# Fitting a minibinder to a Ferroplasma protein

How can one small protein satisfy a site that mixes oily side chains, acidic groups and exposed backbone? Nonpolar surface needs a close fit, carboxylates need compatible partners, and buried peptide groups need hydrogen bonds to replace those they make with water. Our target, a four-carbon acid sugar kinase nucleotide binding domain-containing protein from Ferroplasma, poses all three problems. Every structure and change in binding described here is computed, and none is measured.

Target sequence: MNNMAIIIGSCTDITYRQVNYIRNNLISPVNSSTGHFNIQLFDLTGNNFAVITKKDFILSLKEYSVLVLSGGETAYTVLDNADFGYLESGPHILPLISTGIIYGGILDGKKYIIKGGSIGDESIYKKIIEYADINMR

Starting minibinder, 72 residues: MLKKFIFRIPKGRILSIILYENKDVIIIEDVKGKPRKFPIYSHDEVKDLSAEEIKELLNDQFDSEVELLEVR

This is the structural model for those sequences.
């Protein structure tokens, strides 16, 4: 089973539209896509950011094969709390959306996608999921 | 020649973007000297940007006004 976590900590106007798109089109039971990943959205905007510092949350991320991390502060904080060693860069699939593999720590061997907070249009996560369906299974 | 940009980013960390002829290296250092590569930009994405343009990318990336410390 392929599991994907989408973890969003950025608080820009486009981010809220992107989160709404995910909820309404990509993980809704009525509107679910038929991709290869079970997708869990962690909307950490607003008052929820402290969750990424909790050990139980970081340990729960072991069940995912792909981590989509929106915002560099979000990405660094998750990875640092997982005690990562380094990131091995893979292809950049779209401008300012980086991919690769995590080496070291709790999340060793998992694939990452890091998106800048305001990067992409409201449907950008559809494109990210489609890329991962082809290239990260 | 190399080009190097050094920024202060949130939580007192230092981020360096160092452009080499054949590769990009992004180094994030804690104030206490624990550097780790954080390859969020490719060489092509930053090679032609001014320090202010890179600052704007980092402001978006870190949801914060980052501080340019040095350009070499």
């Amino acid at each position: 089973m392929n599991n994907m976590a989408i973890i969003i900590g950025s608080c820009t106007d486009i981010t809220y539209r992107q989160v709404n798109y995910i909820r309404n089109n990509l993980i809704s039971p009525v509107n679910s896509s038929t991709g290869h990943f079970n997708i869990q959205l962690f909307d950490l905007t607003g008052n929820n950011f402290a969750v990424i510092t909790k050990k139980d949350f970081i340990l729960s991320l072991k069940e995912y094969s792909v981590l989509v991390l929106s915002g560099g502060e979000t990405a660094y904080t998750v990875l640092d709390n997982a005690d990562f060693g380094y990131l091995e860069s893979g292809p950049h699939i779209l401008p300012l959306i980086s991919t690769g593999i995590i080496y070291g720590g709790i999340l060793d061997g998992k694939k990452y996608i890091i998106k800048g907070g305001s990067i992409g249009d409201e449907s950008i996560y559809k494109k990210i999921i489609e890329y991962a369906d082809i290239n990260m299974r | 020649m190399l080009k190097k940009f050094i920024f202060r980013i949130p939580k007192g960390r230092i981020l360096s973007i160092i452009l080499y002829e054949n590769k990009d290296v992004i180094i994030i250092e804690d104030v206490k000297g624990k550097p780790r590569k954080f390859p969020i930009y490719s060489h092509d994405e930053v090679k032609d940007l001014s320090a202010e343009e890179i600052k704007e990318l980092l402001n978006d990336q870190f949801d914060s006004e980052v501080e340019l410390l040095e350009v070499r």

Initially, binder Lys11 and Arg13 pair with target Glu73, and binder Arg36 with target Asp80. A binder loop carrying Phe38, Pro39, Ile40 and Tyr41 covers nonpolar surface, while binder residues 60 to 62 meet the target around Gly72 and Gly117. Each variant is built from, and compared with, the best design so far, called the working design.

## 1. p.Phe38Leu and p.Glu45Asp

Together these swaps are predicted to impair binding severely, and neither is kept. Binder Phe38 nestles among target Ala75, Tyr76, Leu87 and Ile114, while binder Glu45 hydrogen-bonds to target His92 and the Leu96 backbone. Both replacements are smaller and might fall short of those partners. The variant cannot be placed reliably, however, and the two effects cannot be separated here.

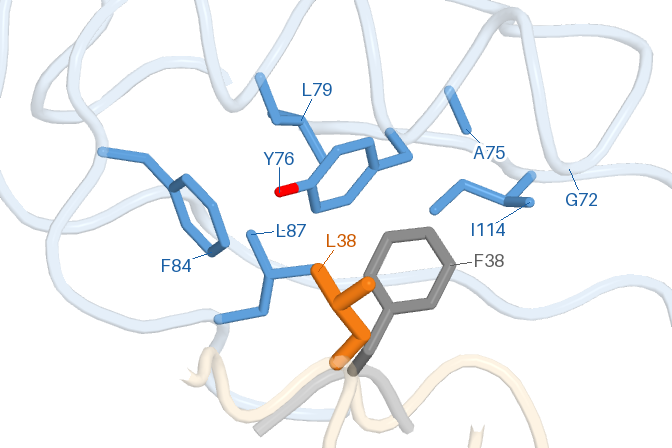
The p.Phe38Leu swap, with the old side chain gray, the new one orange, and target residues including Tyr76, Leu87 and Ile114 blue. Here and below, any dashes link polar atoms that lie close in one sampled model; only those that persist from model to model count as bonds in the text.

## 2. p.Ile40Val

With this swap alone, the modelled interface deteriorates sharply, so isoleucine stays. In the binder loop, Ile40 rests against target Ile114. Valine keeps the branched, nonpolar character but has one carbon fewer, and no dependable bound arrangement emerges. The contact probably needs isoleucine's full reach.

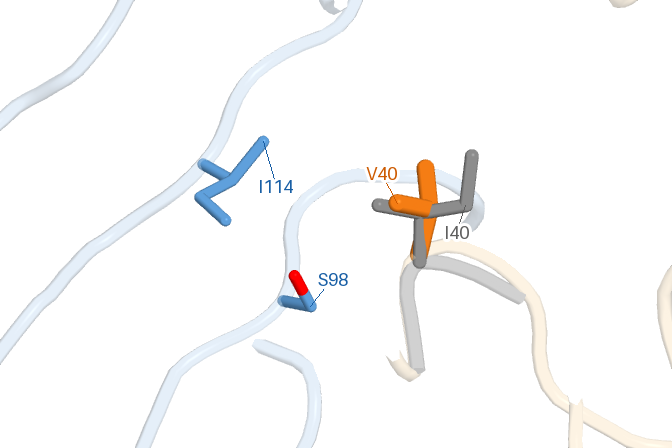
The p.Ile40Val swap beside target Ser98 and Ile114.

## 3. p.Arg72Gln

Changing the binder's last residue is predicted to improve binding, and Gln72 enters the working design. Neither arginine nor glutamine makes a lasting target contact from this strand position. The swap removes a positive charge, but the contacts do not explain the gain.

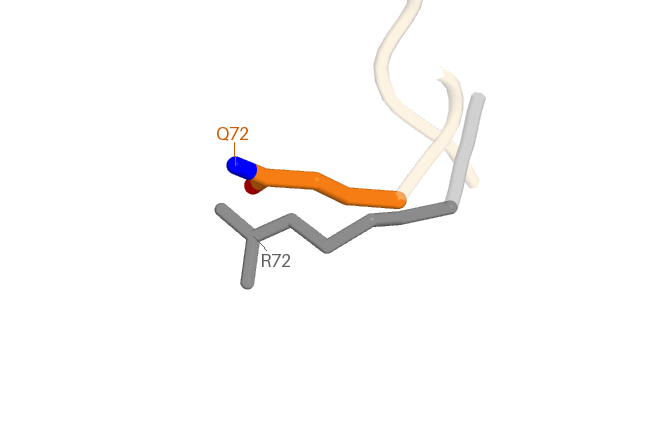
The p.Arg72Gln swap, with no target residue near enough to draw.

## 4. p.Ile28Arg and p.Pro39Leu

The modelled interface deteriorates greatly with this pair, which is discarded. Binder Ile28 lies against target Tyr76, and binder Pro39 against target Leu87 and Ser89. Arginine brings charge to a nonpolar contact, while leucine removes the ring that restrains the loop backbone. Either could explain why the variant finds no convincing position on the target.

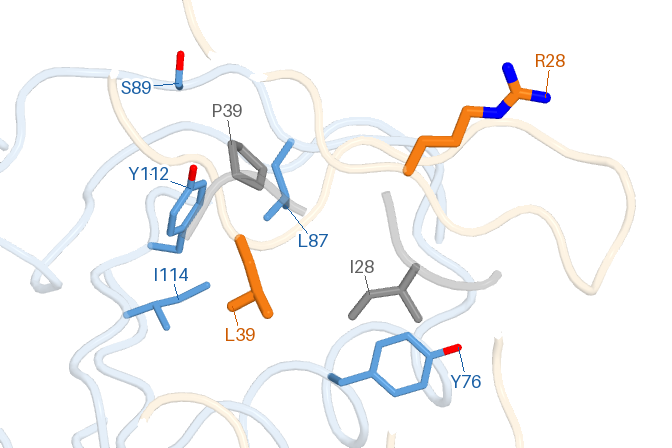
The p.Pro39Leu and p.Ile28Arg swaps near target Tyr76, Leu87 and Ser89.

## 5. p.Asp30Glu

Lengthening this acidic strand residue is predicted to impair binding strongly, and aspartate remains. Binder Asp30 sits near the like charge of target Asp80, whereas Glu30 has no persistent partner. Elsewhere, binder Ile28 and Arg36 lose interactions with target Tyr76, and binder Lys37 loses its backbone hydrogen bond to target Leu87. These losses apparently outweigh new backbone bonds from binder Asp60 to target Gly117 and Ser118.

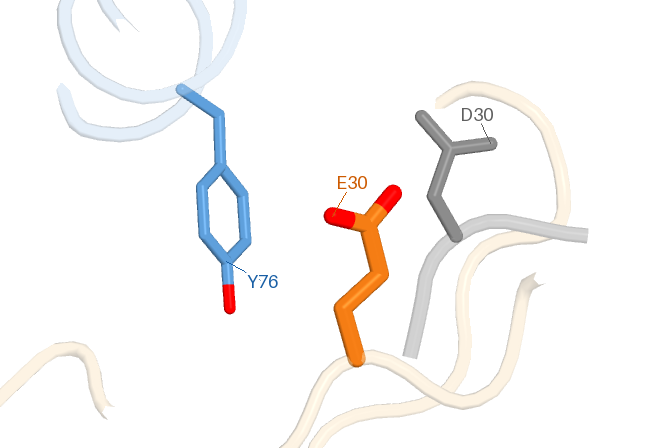
The p.Asp30Glu swap near target Tyr76, with the old binder overlaid on the new pose.

## 6. p.Val31Gly and p.Pro39Asn

Under these two loop swaps the modelled interface deteriorates, and both are dropped. Binder Val31 has no stable contact, and Gly31 only grazes target Tyr76. Binder Asn39 trades proline's fit against target Leu87 and Ser89 for glancing contact with Ser89, Ser98 and Tyr112. Binder Phe38 also exchanges target Ile114 for Phe84. Both swaps allow more backbone motion, which may make the bound shape costlier to hold.

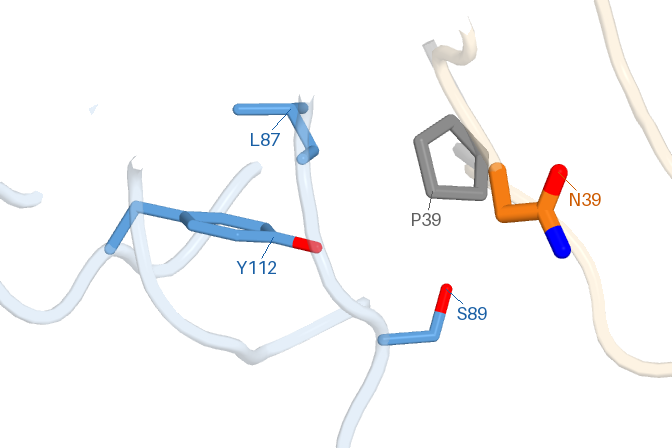
The p.Pro39Asn swap with target Leu87, Ser89 and Tyr112.

## 7. p.Ile40Thr

Threonine here is predicted to impair binding greatly and is not adopted. It shortens the side chain facing target Ile114 and adds a hydroxyl, leaving the binder's placement uncertain. Since nonpolar valine also fares badly, lost bulk explains both results more simply than added polarity does.

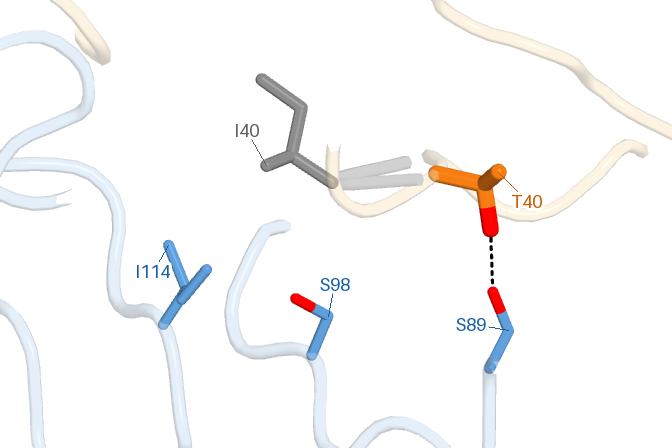
The p.Ile40Thr swap with target Ser89, Ser98 and Ile114.

## 8. p.Ile28Phe and p.Lys37Arg

The modelled interface deteriorates with these strand swaps, leaving the working design unchanged. Binder Phe28 still meets target Tyr76. Binder Arg37, however, merely brushes target Phe84, Tyr86 and Leu87, without lysine's backbone bond to Leu87. Hydrogen bonds around binder Asp60 and Gln61 also rearrange or break. Backbone bonds depend on precise alignment, which either larger side chain might disturb.

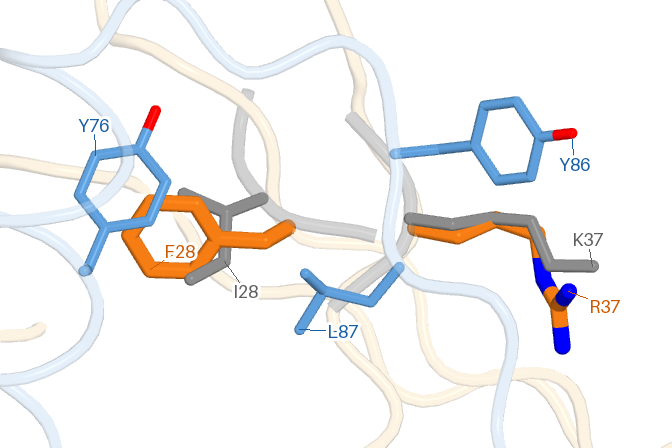
The p.Lys37Arg and p.Ile28Phe swaps beside target Tyr76, Tyr86 and Leu87.

## 9. p.Lys4Glu and p.Glu45Asp

This combination is predicted to improve binding, and both swaps are carried forward. Binder position 4 has no regular target partner before or after. Binder Asp45 gives up the bond to target His92 but keeps its hold on Leu96, including the backbone hydrogen bond. Meanwhile, binder Arg13, Phe38 and Pro39 gain interactions with target Glu73, Phe84 and Ser98, respectively.

Neither swap earns sole credit. Still, Asp45 is tolerated here, which makes the loss of Phe38 the likelier problem in variant 1.

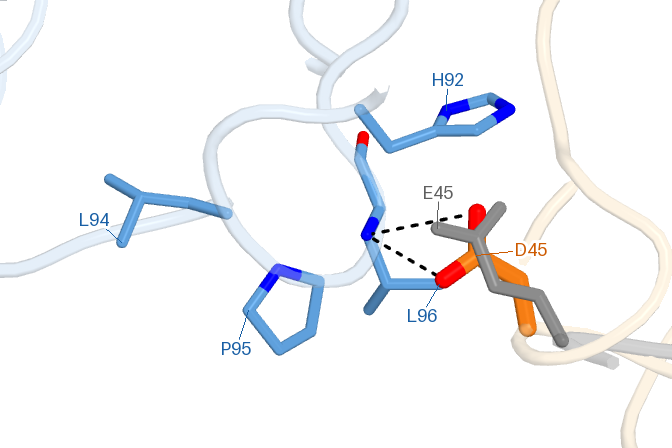
The p.Glu45Asp swap near target His92, Pro95 and Leu96.

## 10. p.Ser16Thr

Adding this methyl group makes the modelled interface deteriorate steeply, so serine is retained. Neither residue engages the target consistently. Yet binder Lys11 loses its salt bridge to target Glu73, and binder Arg13 and Ile28 leave target Tyr76, although binder Phe38 picks up target Leu79. Threonine's branch may act indirectly, by shifting the binder's sheet.

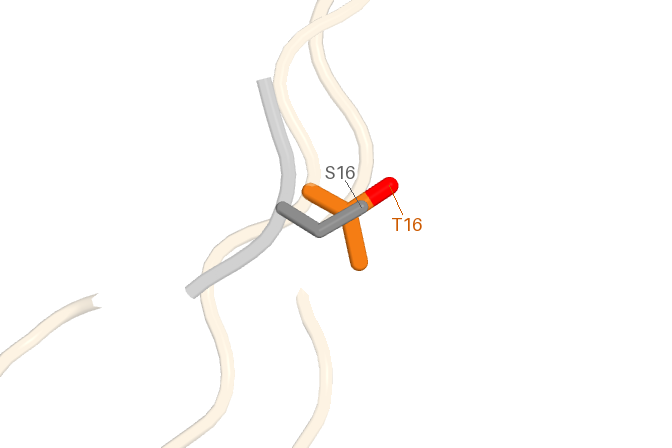
The p.Ser16Thr swap, with no target residue within drawing distance.

## 11. p.Arg13Lys and p.Tyr41Phe

These swaps are predicted to impair binding substantially and are set aside. Binder Lys13 still touches target Tyr76 but lacks arginine's salt bridge to Glu73. Binder Phe41 preserves the contact with target Leu96, while binder Lys37 loses target Tyr86 and Glu88. Lysine's shorter reach is a plausible cause, but the missing tyrosine hydroxyl could also matter.

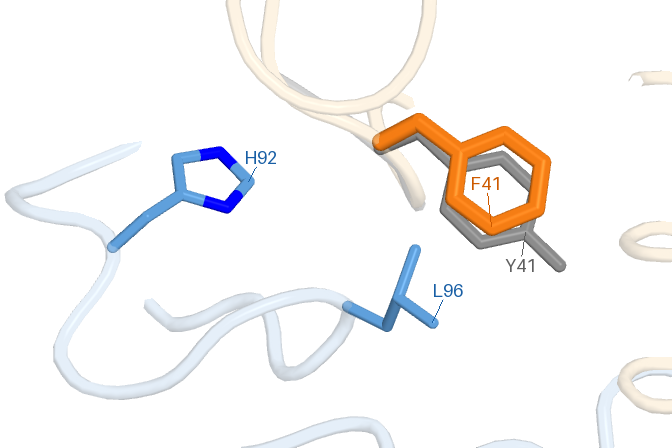
The p.Tyr41Phe swap beside target His92 and Leu96.

## 12. p.Ile28Leu and p.Pro35Lys

With this pair the modelled interface improves, and both join the working design. Binder Leu28 maintains the nonpolar contact with target Tyr76, and binder position 35 still has no settled partner. Binder Phe38 actually loses target Ile114, and binder Asp63 its bond to target Ser10, so the contacts do not account for the gain. Replacing proline might suit the strand, or leucine might fit more comfortably.

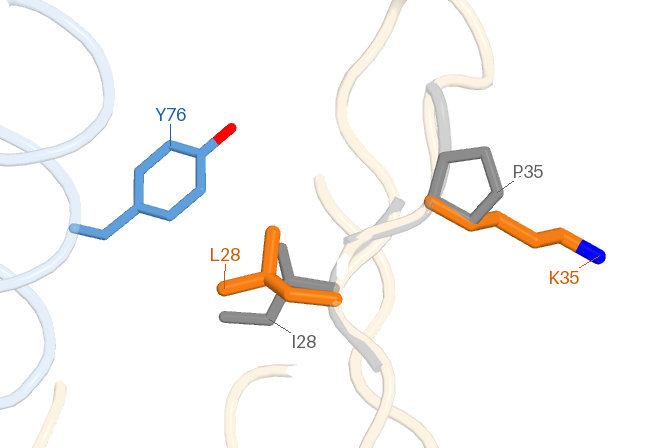
The p.Ile28Leu and p.Pro35Lys swaps with target Tyr76.

## 13. p.Glu4Lys and p.Gln61Asn

Predicted binding is essentially unchanged by these swaps, and the working design stands. The restored binder Lys4 makes no sustained contact. In the binder helix, Asn61 reproduces glutamine's interactions, including backbone-to-backbone bonds with target Gly72 and Glu73. Either amide seems acceptable, though opposing effects of the two swaps could cancel.

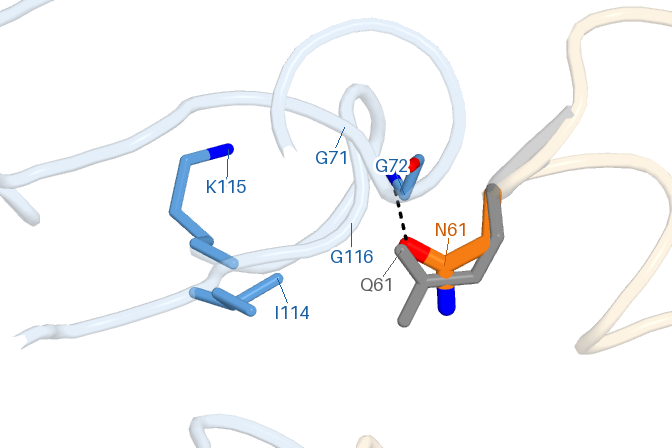
The p.Gln61Asn swap near target Gly71, Gly72 and Gly116.

## 14. p.Gln61Tyr

Tyrosine at the same position is predicted to impair binding heavily, so glutamine stays. Binder Tyr61 reaches target Leu96 and Gly116, but its backbone now bonds to Gly72 and Gly117 instead of Gly72 and Glu73. Glutamine's side-chain bond to target Gly72 disappears, and binder Lys37 loses target Tyr86, Leu87 and Glu88. The ring may lever the binder out of alignment, at a cost that its new contacts cannot repay.

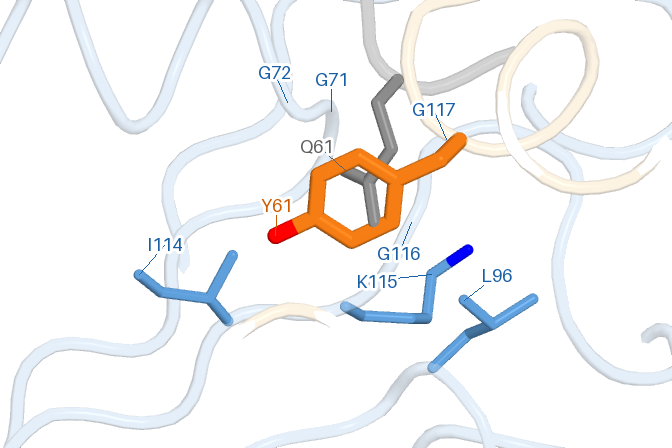
The p.Gln61Tyr swap among target Gly72, Leu96, Gly116 and Gly117.

## 15. p.Arg36Glu

On reversing this charge, the modelled interface deteriorates drastically, and the swap is rejected. From its strand, binder Arg36 forms a salt bridge with target Asp80 and hydrogen bonds with Tyr76 and the Phe84 backbone. Glutamate's carboxylate cannot donate hydrogen bonds and would probably repel Asp80. Consistent with that, the variant yields no trustworthy complex.

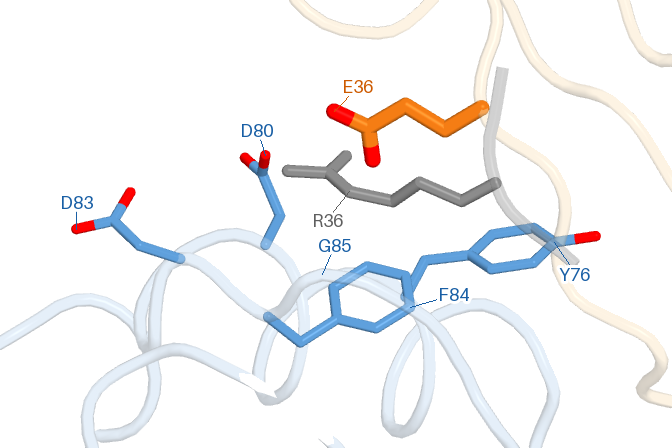
The p.Arg36Glu swap near target Tyr76, Asp80 and Phe84.

## 16. p.Phe62Leu

This helix swap is predicted to impair binding severely and is not retained. Binder Phe62 lies over target Gly72 and Glu73. Because glycine has no side chain, it leaves a shallow surface that a flat ring may cover better than leucine can. The variant's placement is too uncertain to assign new contacts.

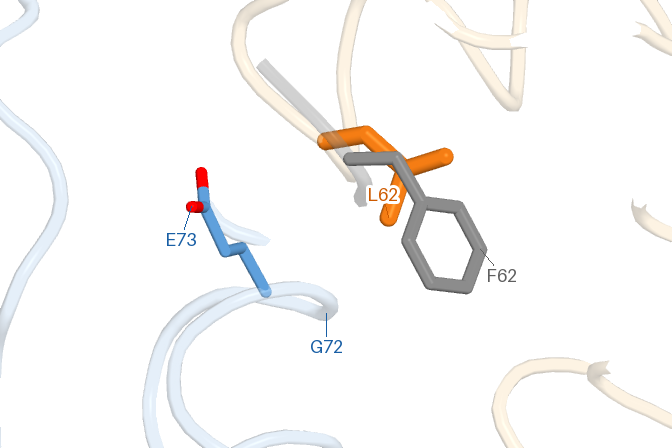
The p.Phe62Leu swap beside target Gly72 and Glu73.

## 17. p.Tyr41Lys and p.Ser42Asn

The modelled interface deteriorates sharply with these neighbouring loop swaps, and neither is kept. Binder Tyr41 covers target Leu96, while binder Ser42 hydrogen-bonds to target His92. Lysine would put charge beside a nonpolar residue, and asparagine might crowd the histidine. With both changed and no reliable bound structure, either explanation remains possible.

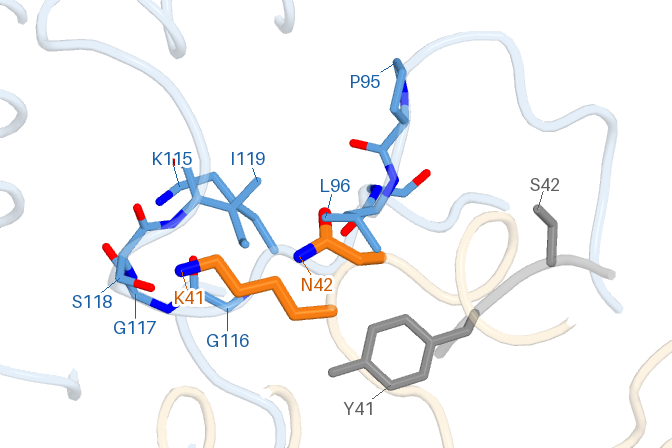
The p.Ser42Asn and p.Tyr41Lys swaps near target Pro95, Leu96 and Gly117, with the variant overlaid on the earlier design's pose.

## What this target wants from a binder

The best design overall is variant 12, which carries p.Lys4Glu, p.Ile28Leu, p.Pro35Lys, p.Glu45Asp and p.Arg72Gln. It is predicted to bind far better than the starting minibinder.

Final sequence: MLKEFIFRIPKGRILSIILYENKDVIILEDVKGKKRKFPIYSHDDVKDLSAEEIKELLNDQFDSEVELLEVQ

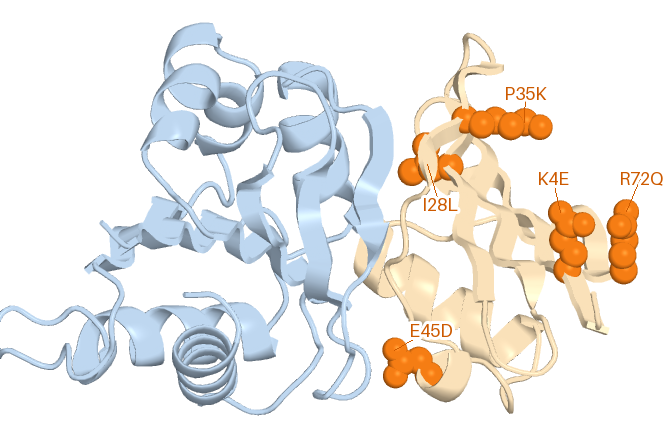
The whole final complex, with the target pale blue, the binder pale orange and side chains that differ from the start as orange spheres.

The predictions favor a closely fitted nonpolar core. Binder Phe38 sits against target Ala75, Tyr76, Phe84 and Leu87, followed by a rigid Pro39, a full-length Ile40 against target Ile114, and an aromatic Tyr41 over target Leu96. Binder Leu28 meets target Tyr76, and the ring of binder Phe62 covers target Gly72. The evidence is clearest for Ile40 and Phe62, which are tested alone.

Around that core, they favor positive charges opposite the target's acidic helix: binder Arg36 facing Asp80, and binder Lys11 and Arg13 facing Glu73. Hydrogen bonds complete the modelled fit, from binder Lys37 to the target Leu87 backbone, from a small Ser42 to target His92, from acidic Asp45 and Asp60 to target loops, and from an amide at position 61 to target Gly72.

The predictions argue against trimming the nonpolar anchors, reversing the charge at binder position 36 or placing a bulky ring at 61. They also counsel care at binder positions 16 and 30, where one added carbon is predicted to impair binding greatly even though the new side chain has no lasting contact with the target.